Side-chain changes in a minibinder against a Nostoc methyltransferase

A tryptophan on a β-strand of the target, a class I SAM-dependent methyltransferase from Nostoc, lies amid strand and loop residues of a 79-residue minibinder. All structures and outcomes described here are computed, and none has been tested by experiment.

Target sequence: MVQPQENLRILDLGCGTGKLTQYLHETLAAKETAKEFSQELGGYTRRLEVLTPSAYAKLLYKLGFVQQQVKLQMYGHVLPLREAVVEWYRGTLLTAYESQLDSQTYEQFVQSYQQKLFQVLPDEHPFFFPYKWILMWGKI

Starting binder sequence: NDEDYVTLYFAISPFGVIPLAGPPPDVDFGGPPPPSTRADVRAYFDRLLARLPPERRARKDPRFRELLEFLFDGRARLQ

Backbone model:
Amino acid sequence: MVQPQENLRILDLGCGTGKLTQYLHETLAAKETAKEFSQELGGYTRRLEVLTPSAYAKLLYKLGFVQQQVKLQMYGHVLPLREAVVEWYRGTLLTAYESQLDSQTYEQFVQSYQQKLFQVLPDEHPFFFPYKWILMWGKI
Amino acid sequence: NDEDYVTLYFAISPFGVIPLAGPPPDVDFGGPPPPSTRADVRAYFDRLLARLPPERRARKDPRFRELLEFLFDGRARLQ
Repeated sequence: MVQPQENLRILDLGCGTGKLTQYLHETLAAKETAKEFSQELGGYTRRLEVLTPSAYAKLLYKLGFVQQQVKLQMYGHVLPLREAVVEWYRGTLLTAYESQLDSQTYEQFVQSYQQKLFQVLPDEHPFFFPYKWILMWGKI
Repeated sequence: NDEDYVTLYFAISPFGVIPLAGPPPDVDFGGPPPPSTRADVRAYFDRLLARLPPERRARKDPRFRELLEFLFDGRARLQ
């Protein structure tokens, strides 16, 4: 669940670099949709960036953690269709925007987000949805 | 000694930060769960700190506050 880059298609081709290209699509689509709705959001912005695992490890070290582990865990889900990804993000990524908008405007936001996301998600049935967590623990 | 320390556990994604009760060895969440709020993570930290004697708690609280700000505001405080 690490990203963000402005050149989404180039990063998709750069899989040998270890970047998490799937989240780049989702977060960039959210950033672009937020720009489109900037007046309705009243200047609200959301930070969608996560650090790399190594950056979190350095943070824990600098804060005085005496033991730690940071790892990247991949999970895969099979969804019926790519629209299910958008419904899943309604409960997660998009909740911050829902709290800033009335219901009707929020539904327009989600529709615009979906249009942007579908430009990069294949229309496959079933749709394979990989996702990643950075899992960490620290002793202090 | 070990009673003077606490251990924290997280799952982190662009969707947010999720504190965990313990090690997450093979957990599949069925997709990312709803993110915790800043207040939820602060409460998690307060519960961990409450296990420590007051003088230890006072020493470690600034580090927990810095981690909280970084988790929700990014790297601003480390630079």

That tryptophan, target Trp133, contacts binder Ala11, Ser13, Ile18, Phe29, Pro32 and Pro33. The binder's first strand pairs with target Ile134, Met136, Gly138 and Ile140 through backbone hydrogen bonds, and its second helix covers target Leu59, Leu63 and Ile140. Each variant changes the best binder so far, called the baseline, and replaces it only if predicted to be better.

F10L changes a first-strand phenylalanine that lies against target Met136 and pairs with its backbone. The change appears beneficial to predicted binding and enters the baseline. Leu10 makes the same contacts, so these do not explain the gain.

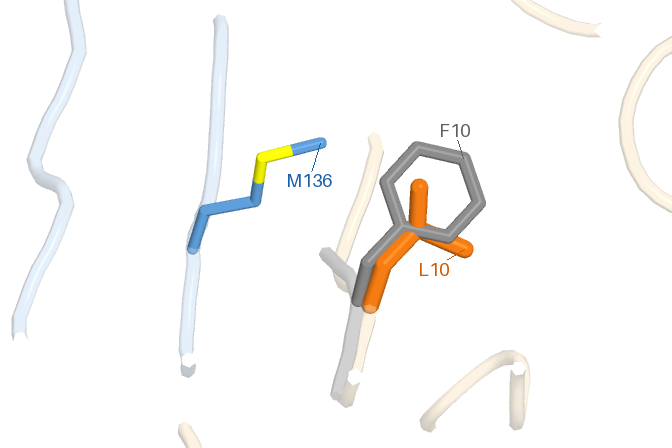
F10L beside target Met136, with the old side chain in gray, the new one in orange and the target in blue. In every panel, a dashed line is a polar contact in that particular model; the description keeps to bonds found in a majority of the models.

The next variant combines I12R, R63L and E66A. Binder Ile12, in the first strand, contacts target Tyr56 and Met136; in the second helix, Arg63 and Glu66 meet target Leu63, and Arg63 also reaches target Ile140. The result is a looser predicted binder than the baseline. Arg12 hydrogen-bonds to target Tyr56 and the Glu49 backbone, but both helix positions largely release target Leu63. A charge in nonpolar surroundings or the thinner helix packing could be responsible.

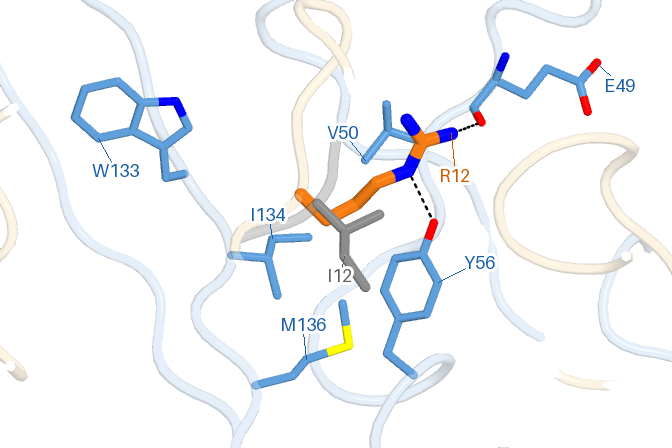
I12R with target Glu49, Val50, Tyr56 and Met136.

F64Y, E66R and R77I replace two helix residues, which touch target Ile140 and Leu63 respectively, and a loop arginine that grazes target Lys62. The computed verdict is detrimental. The helix keeps those contacts and Tyr64 adds target Phe65, while Ile77 has no stable partner. The contacts offer no clear cause.

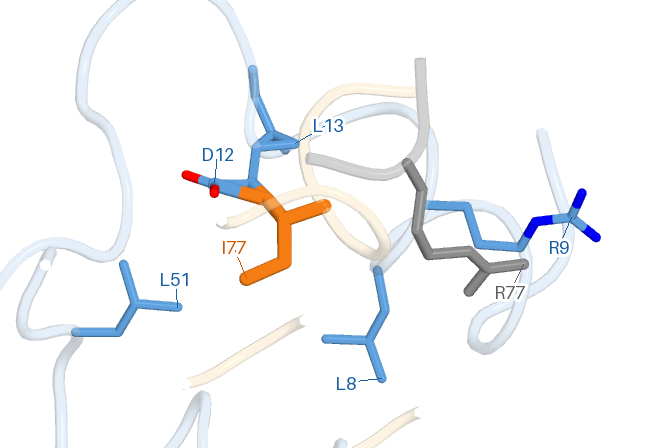
R77I, with the old binder superposed on the new pose, and target Leu8, Arg9, Asp12, Leu13 and Leu51.

P14V, P25S and P33V remove three loop prolines. The first rests on target Tyr23, Thr27 and Val50, the second skims Tyr75, and the third meets Trp133. Predicted binding improves, and all three changes join the baseline. Val14 retains target Tyr23 and makes a backbone hydrogen bond to target Arg46, and binder Phe15 gains target Trp133, while Ser25 and Val33 make only marginal contact. The loops may settle better without the proline rings, though no change is isolated.

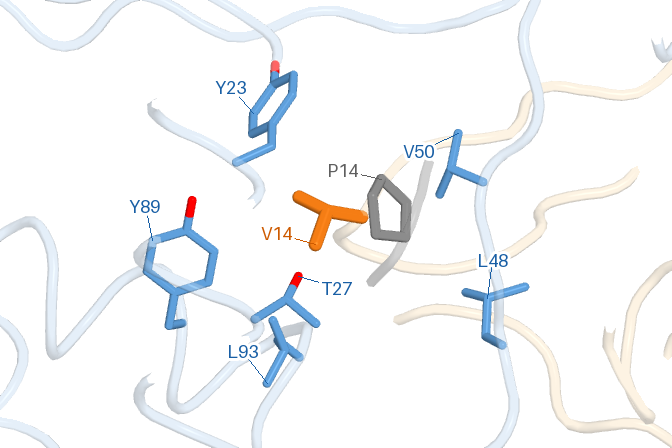
P14V with target Tyr23, Thr27, Val50 and Tyr89.

I12T puts a smaller, polar residue in place of the isoleucine facing target Tyr56 and Met136. It makes essentially no difference to modelled complex formation and is not kept. Thr12 trades packing against target Met136 for Ile134 while keeping Tyr56 and the strand pairing. Its β-branched shape, shared with isoleucine, probably suits the strand.

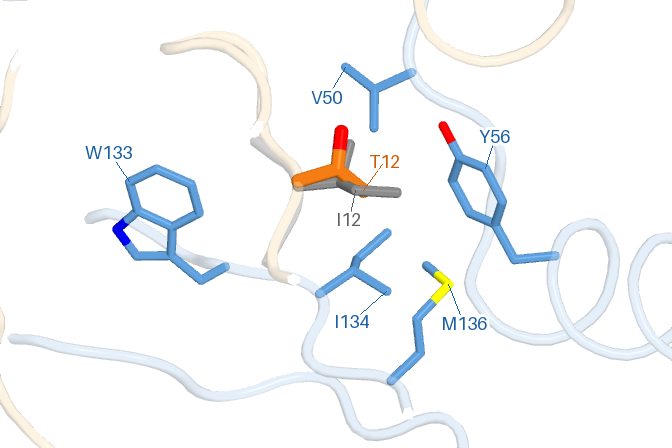
I12T with target Tyr56, Ile134 and Met136.

G16V adds a side chain in the second strand, where glycine only brushes target Arg46, Leu48 and Trp133. It appears strongly detrimental to predicted binding. Val16 reaches target Thr92 and Trp133, but binder Val14 loses its bond to target Arg46, and binder Phe15 leaves target Trp88 and Tyr131. The added bulk seems to dislodge the adjacent loop.

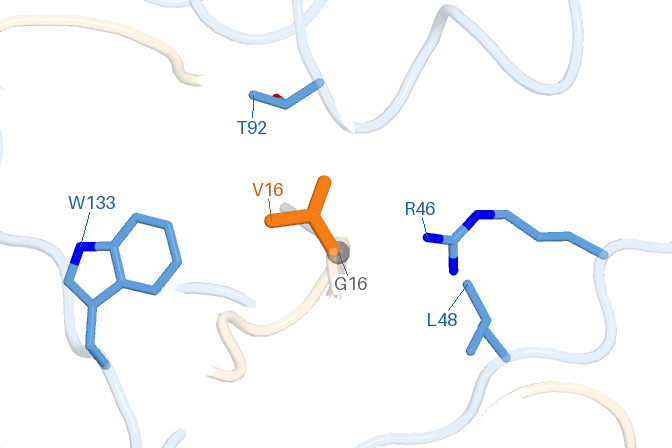
G16V with target Arg46, Leu48, Thr92 and Trp133.

P24L replaces a loop proline resting on target Leu135. The resulting binder is predicted to be about as tight as the baseline, which stands. Leu24 adds target Lys71 and Trp137, and binder Val27 gains target Tyr75 and Trp133 as binder Phe29 leaves the tryptophan. These exchanges may roughly cancel.

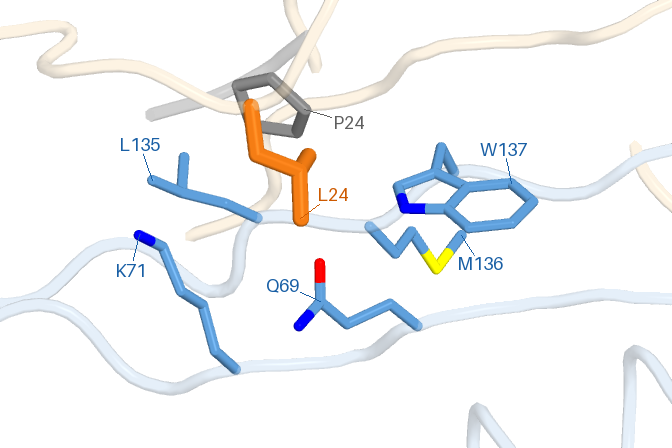
P24L with target Lys71, Leu135 and Trp137.

I12V, V17N and F29L come together. Binder Ile12 contacts target Tyr56 and Met136, second-strand Val17 grazes target Leu48, and loop residue Phe29 lies on target Tyr75 and Trp133, with a backbone hydrogen bond to Tyr131. The predicted verdict is unfavorable. Val12 keeps only its strand pairing, Asn17 makes glancing contacts, and Leu29 loses the hydrogen bond. Binder Phe15 also leaves target Trp88 and Trp133, suggesting a poorer aromatic fit that cannot be assigned to one change.

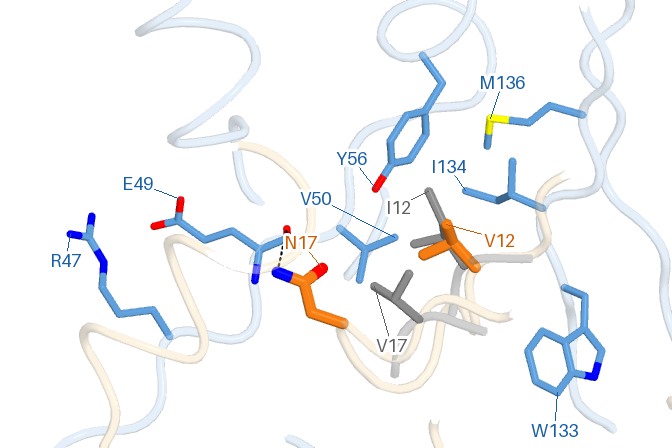
I12V and V17N with target Arg47, Val50, Tyr56 and Met136.

I12F, R63K and R75P alter the same isoleucine, the helix arginine on target Ile140, and a loop arginine lightly touching target Glu49 and Leu51. Predicted binding weakens relative to the baseline. Phe12 contacts target Val50 and Tyr56 but not Met136, and binder Thr7 leaves target Trp137, although Lys63 adds target Leu63 and Pro75 meets target Leu51. The ring may crowd the paired strands, but the other changes could also contribute.

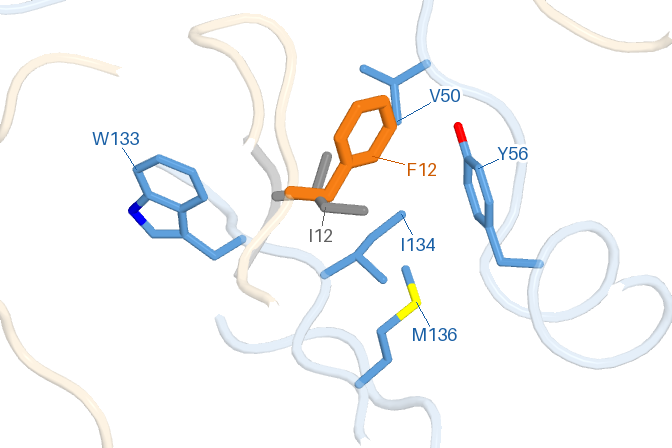
I12F with target Val50, Tyr56, Ile134 and Met136.

T7Y, V14L and L67F enlarge a strand residue on target Trp137, the loop residue on target Tyr23 and Arg46, and a helix residue on target Leu59 and Leu63. The consequence for modelled complex formation is a loss. The new side chains add target Lys139, Glu26 and Leu60 respectively, but hydrogen bonds disappear between binder position 14 and target Arg46, and between binder Lys60 and target Ile140. The extra packing may not repay those losses.

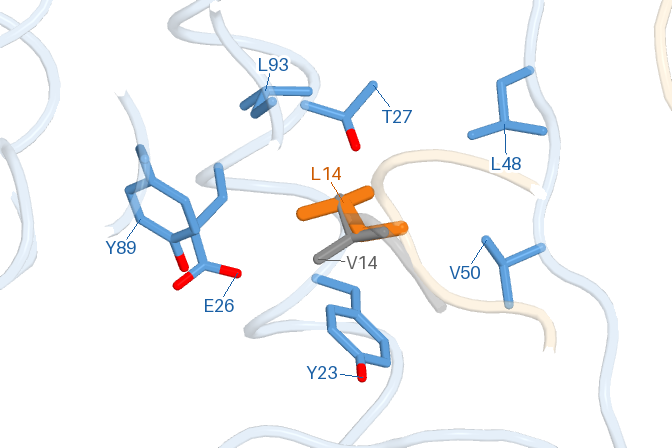
V14L with target Tyr23, Glu26, Thr27 and Val50.

V6W, F29W and R63F change a strand valine paired with target Ile140, the phenylalanine on target Tyr75 and Trp133, and the arginine on target Ile140. Together they appear highly detrimental to predicted binding. Trp6 stays paired and Trp29 adds target Leu135 and His77, but Phe63 moves to target Leu63. Binder Tyr5 loses target Val66 and Ile140, and binder Lys60 loses its hydrogen bond, so disruption around the target's C-terminus is a plausible cause.

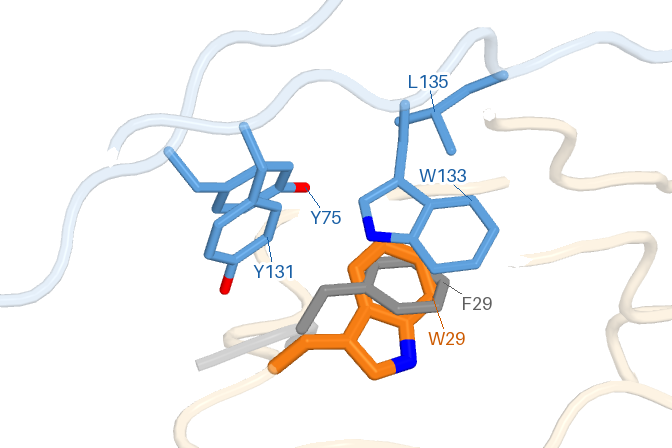
F29W with target Tyr75, Tyr131, Trp133 and Leu135.

I12V, V14Q and P24L replace the isoleucine on target Tyr56 and Met136, the valine on target Tyr23 and Arg46, and the proline on target Leu135. The resulting binder is predicted to be tighter and becomes the baseline. Gln14 keeps the backbone bond to target Arg46, lies against target Leu24 and Tyr89, and hydrogen-bonds to that tyrosine. Val12 contacts target Val50, Tyr56 and Met136, binder Leu24 has no lasting contact, and the binder Gly30 backbone bonds to target His77. The new hydrogen bonds may explain the gain, since P24L alone was neutral, but V14Q is not tested separately.

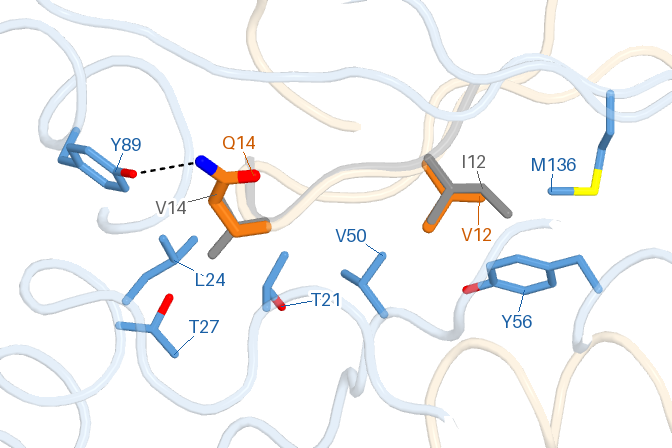
V14Q and I12V with target Leu24, Val50, Tyr56, Tyr89 and Met136.

F15L removes a loop ring nestled among target Trp88, Tyr89, Thr92, Phe129, Tyr131 and Trp133. The computed verdict is detrimental. Leu15 no longer reaches target Trp88 or Phe129, and binder Gln14 loses its bond to target Tyr89. Leucine probably fills this aromatic pocket less completely than a flat ring.

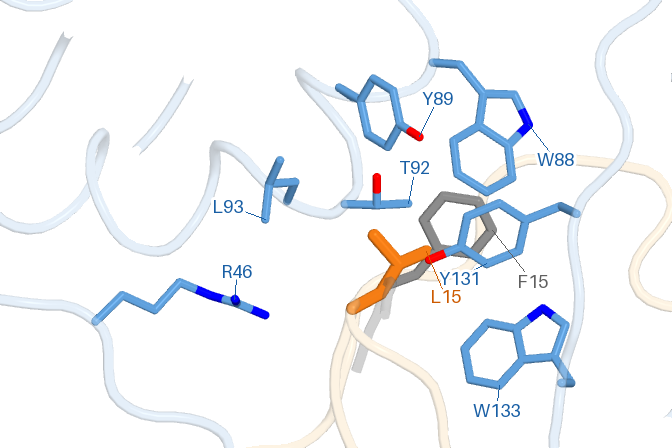
F15L with target Trp88, Tyr89, Thr92, Tyr131 and Trp133.

S13Y enlarges the serine that ends the first strand against target Trp133. Predicted binding is greatly weakened. Tyr13 still touches the tryptophan, but binder Gln14 loses its packing against target Leu24 and Tyr89, and binder Phe15 loses target Trp88. There is apparently too little room for a ring without moving the loop.

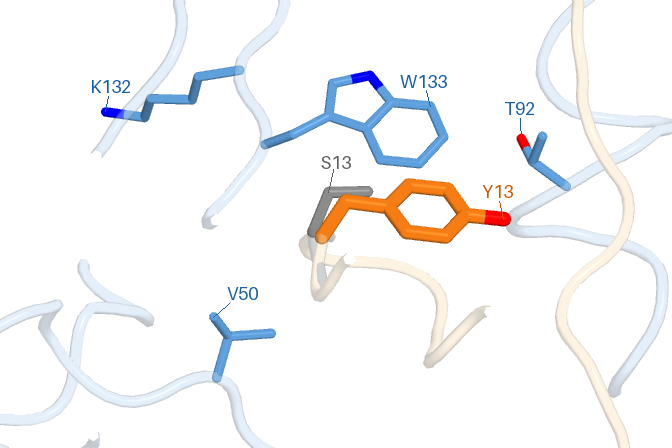
S13Y with target Val50, Thr92, Lys132 and Trp133.

P32V replaces a loop proline lying on target Trp88. The predicted consequence for complex formation is a loss. Val32 keeps that contact and adds target Gly91, yet binder Gln14 shifts its packing from target Leu24 and Tyr89 to Tyr23. Proline's rigidity may help organize this part of the interface.

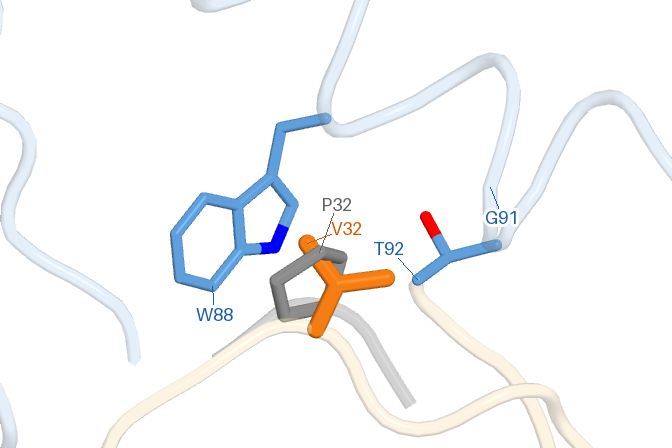
P32V with target Trp88, Gly91 and Thr92.

Q14D, G16V and I18F change the glutamine bonded to target Arg46 and Tyr89, the glycine skimming target Trp133, and a second-strand isoleucine against that tryptophan. The combination appears severely detrimental to predicted binding. The binder shifts on the target, with Asp14 making only faint contacts and Phe18 none that persist. Val16 meets target Thr92, while binder Phe15 loses target Trp88 and Thr92. G16V, already costly alone, may suffice to explain this, although a poorly paired aspartate could add to it.

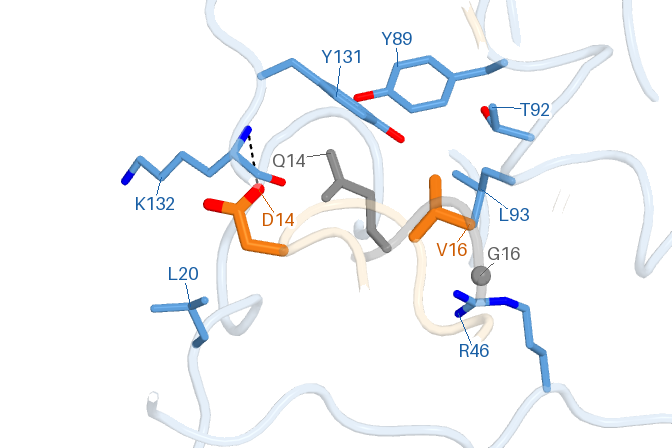
Q14D and G16V, with the old binder superposed on the new pose, and target Arg46, Tyr89, Thr92 and Tyr131.

F15A, I18F and R77Y replace the ring in the aromatic pocket, the isoleucine on target Trp133, and a loop arginine without a stable partner. This variant is expected to bind more loosely than the baseline. Ala15 touches target Thr92 and makes a backbone bond to target Arg46, but loses every aromatic partner. Phe18 stays on target Trp133, and Tyr77 grazes target Lys62. The emptied pocket is a likely contributor, consistent with F15L.

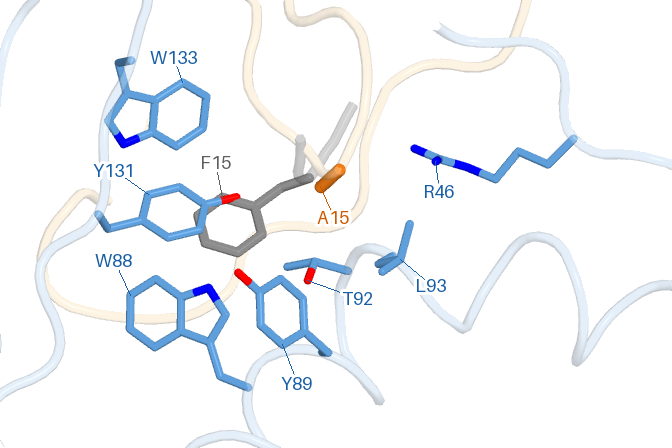
F15A with target Arg46, Trp88, Tyr89, Thr92 and Trp133.

K60T shortens a second-helix lysine resting on target Ile140. The computed verdict is inconsequential, and the baseline stands. Thr60 keeps the contact and binder Phe64 adds target Phe65, suggesting that the lysine's charge is dispensable here.

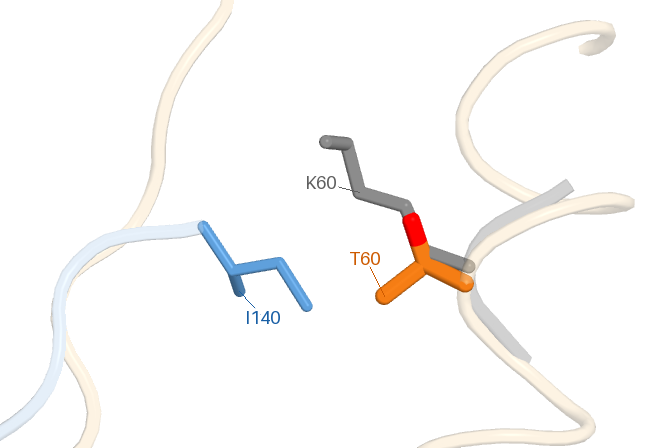
K60T with target Ile140.

The best design carries F10L, I12V, P14Q (by way of valine), P24L, P25S and P33V. It is predicted to be far better than the starting binder, and its interface is modelled with confidence.

Final binder sequence: NDEDYVTLYLAVSQFGVIPLAGPLSDVDFGGPVPPSTRADVRAYFDRLLARLPPERRARKDPRFRELLEFLFDGRARLQ

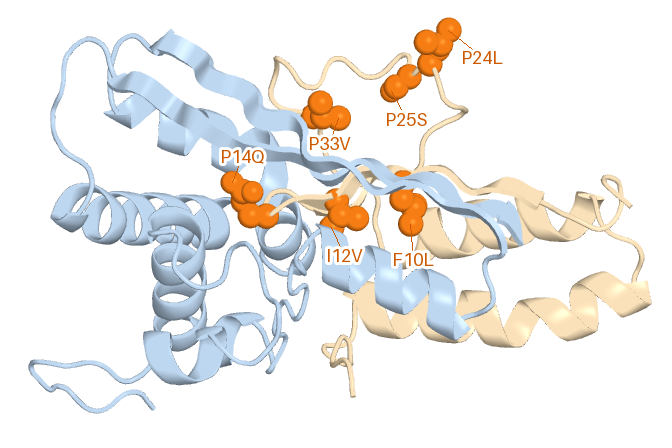
The final complex, with the target in pale blue, the binder in pale orange and side chains that differ from the start as orange spheres.

The predictions favor a binder strand whose positions 6, 8, 10 and 12 pair with the target's C-terminal strand. Leucine is preferred to phenylalanine at 10, and compact β-branched residues are accommodated at 12, where arginine and phenylalanine occur only in losing combinations. The following loop does best with phenylalanine at 15, filling the target's aromatic pocket, and the best design has glutamine at 14, hydrogen-bonded to target Tyr89. Small residues, Ser13 and Gly16, are favored on either side.

Around this core, the predictions support keeping binder Pro32 on target Trp88 and, less directly, binder Ile18 and Phe29 on target Trp133 and the helix packing over target Leu59, Leu63 and Ile140. Binder positions 24 and 60 tolerate the changes tried. The predictions most clearly disfavor bulk at binder positions 13 and 16, and more generally any side chain that gains a contact of its own while pulling Phe15 from its aromatic partners.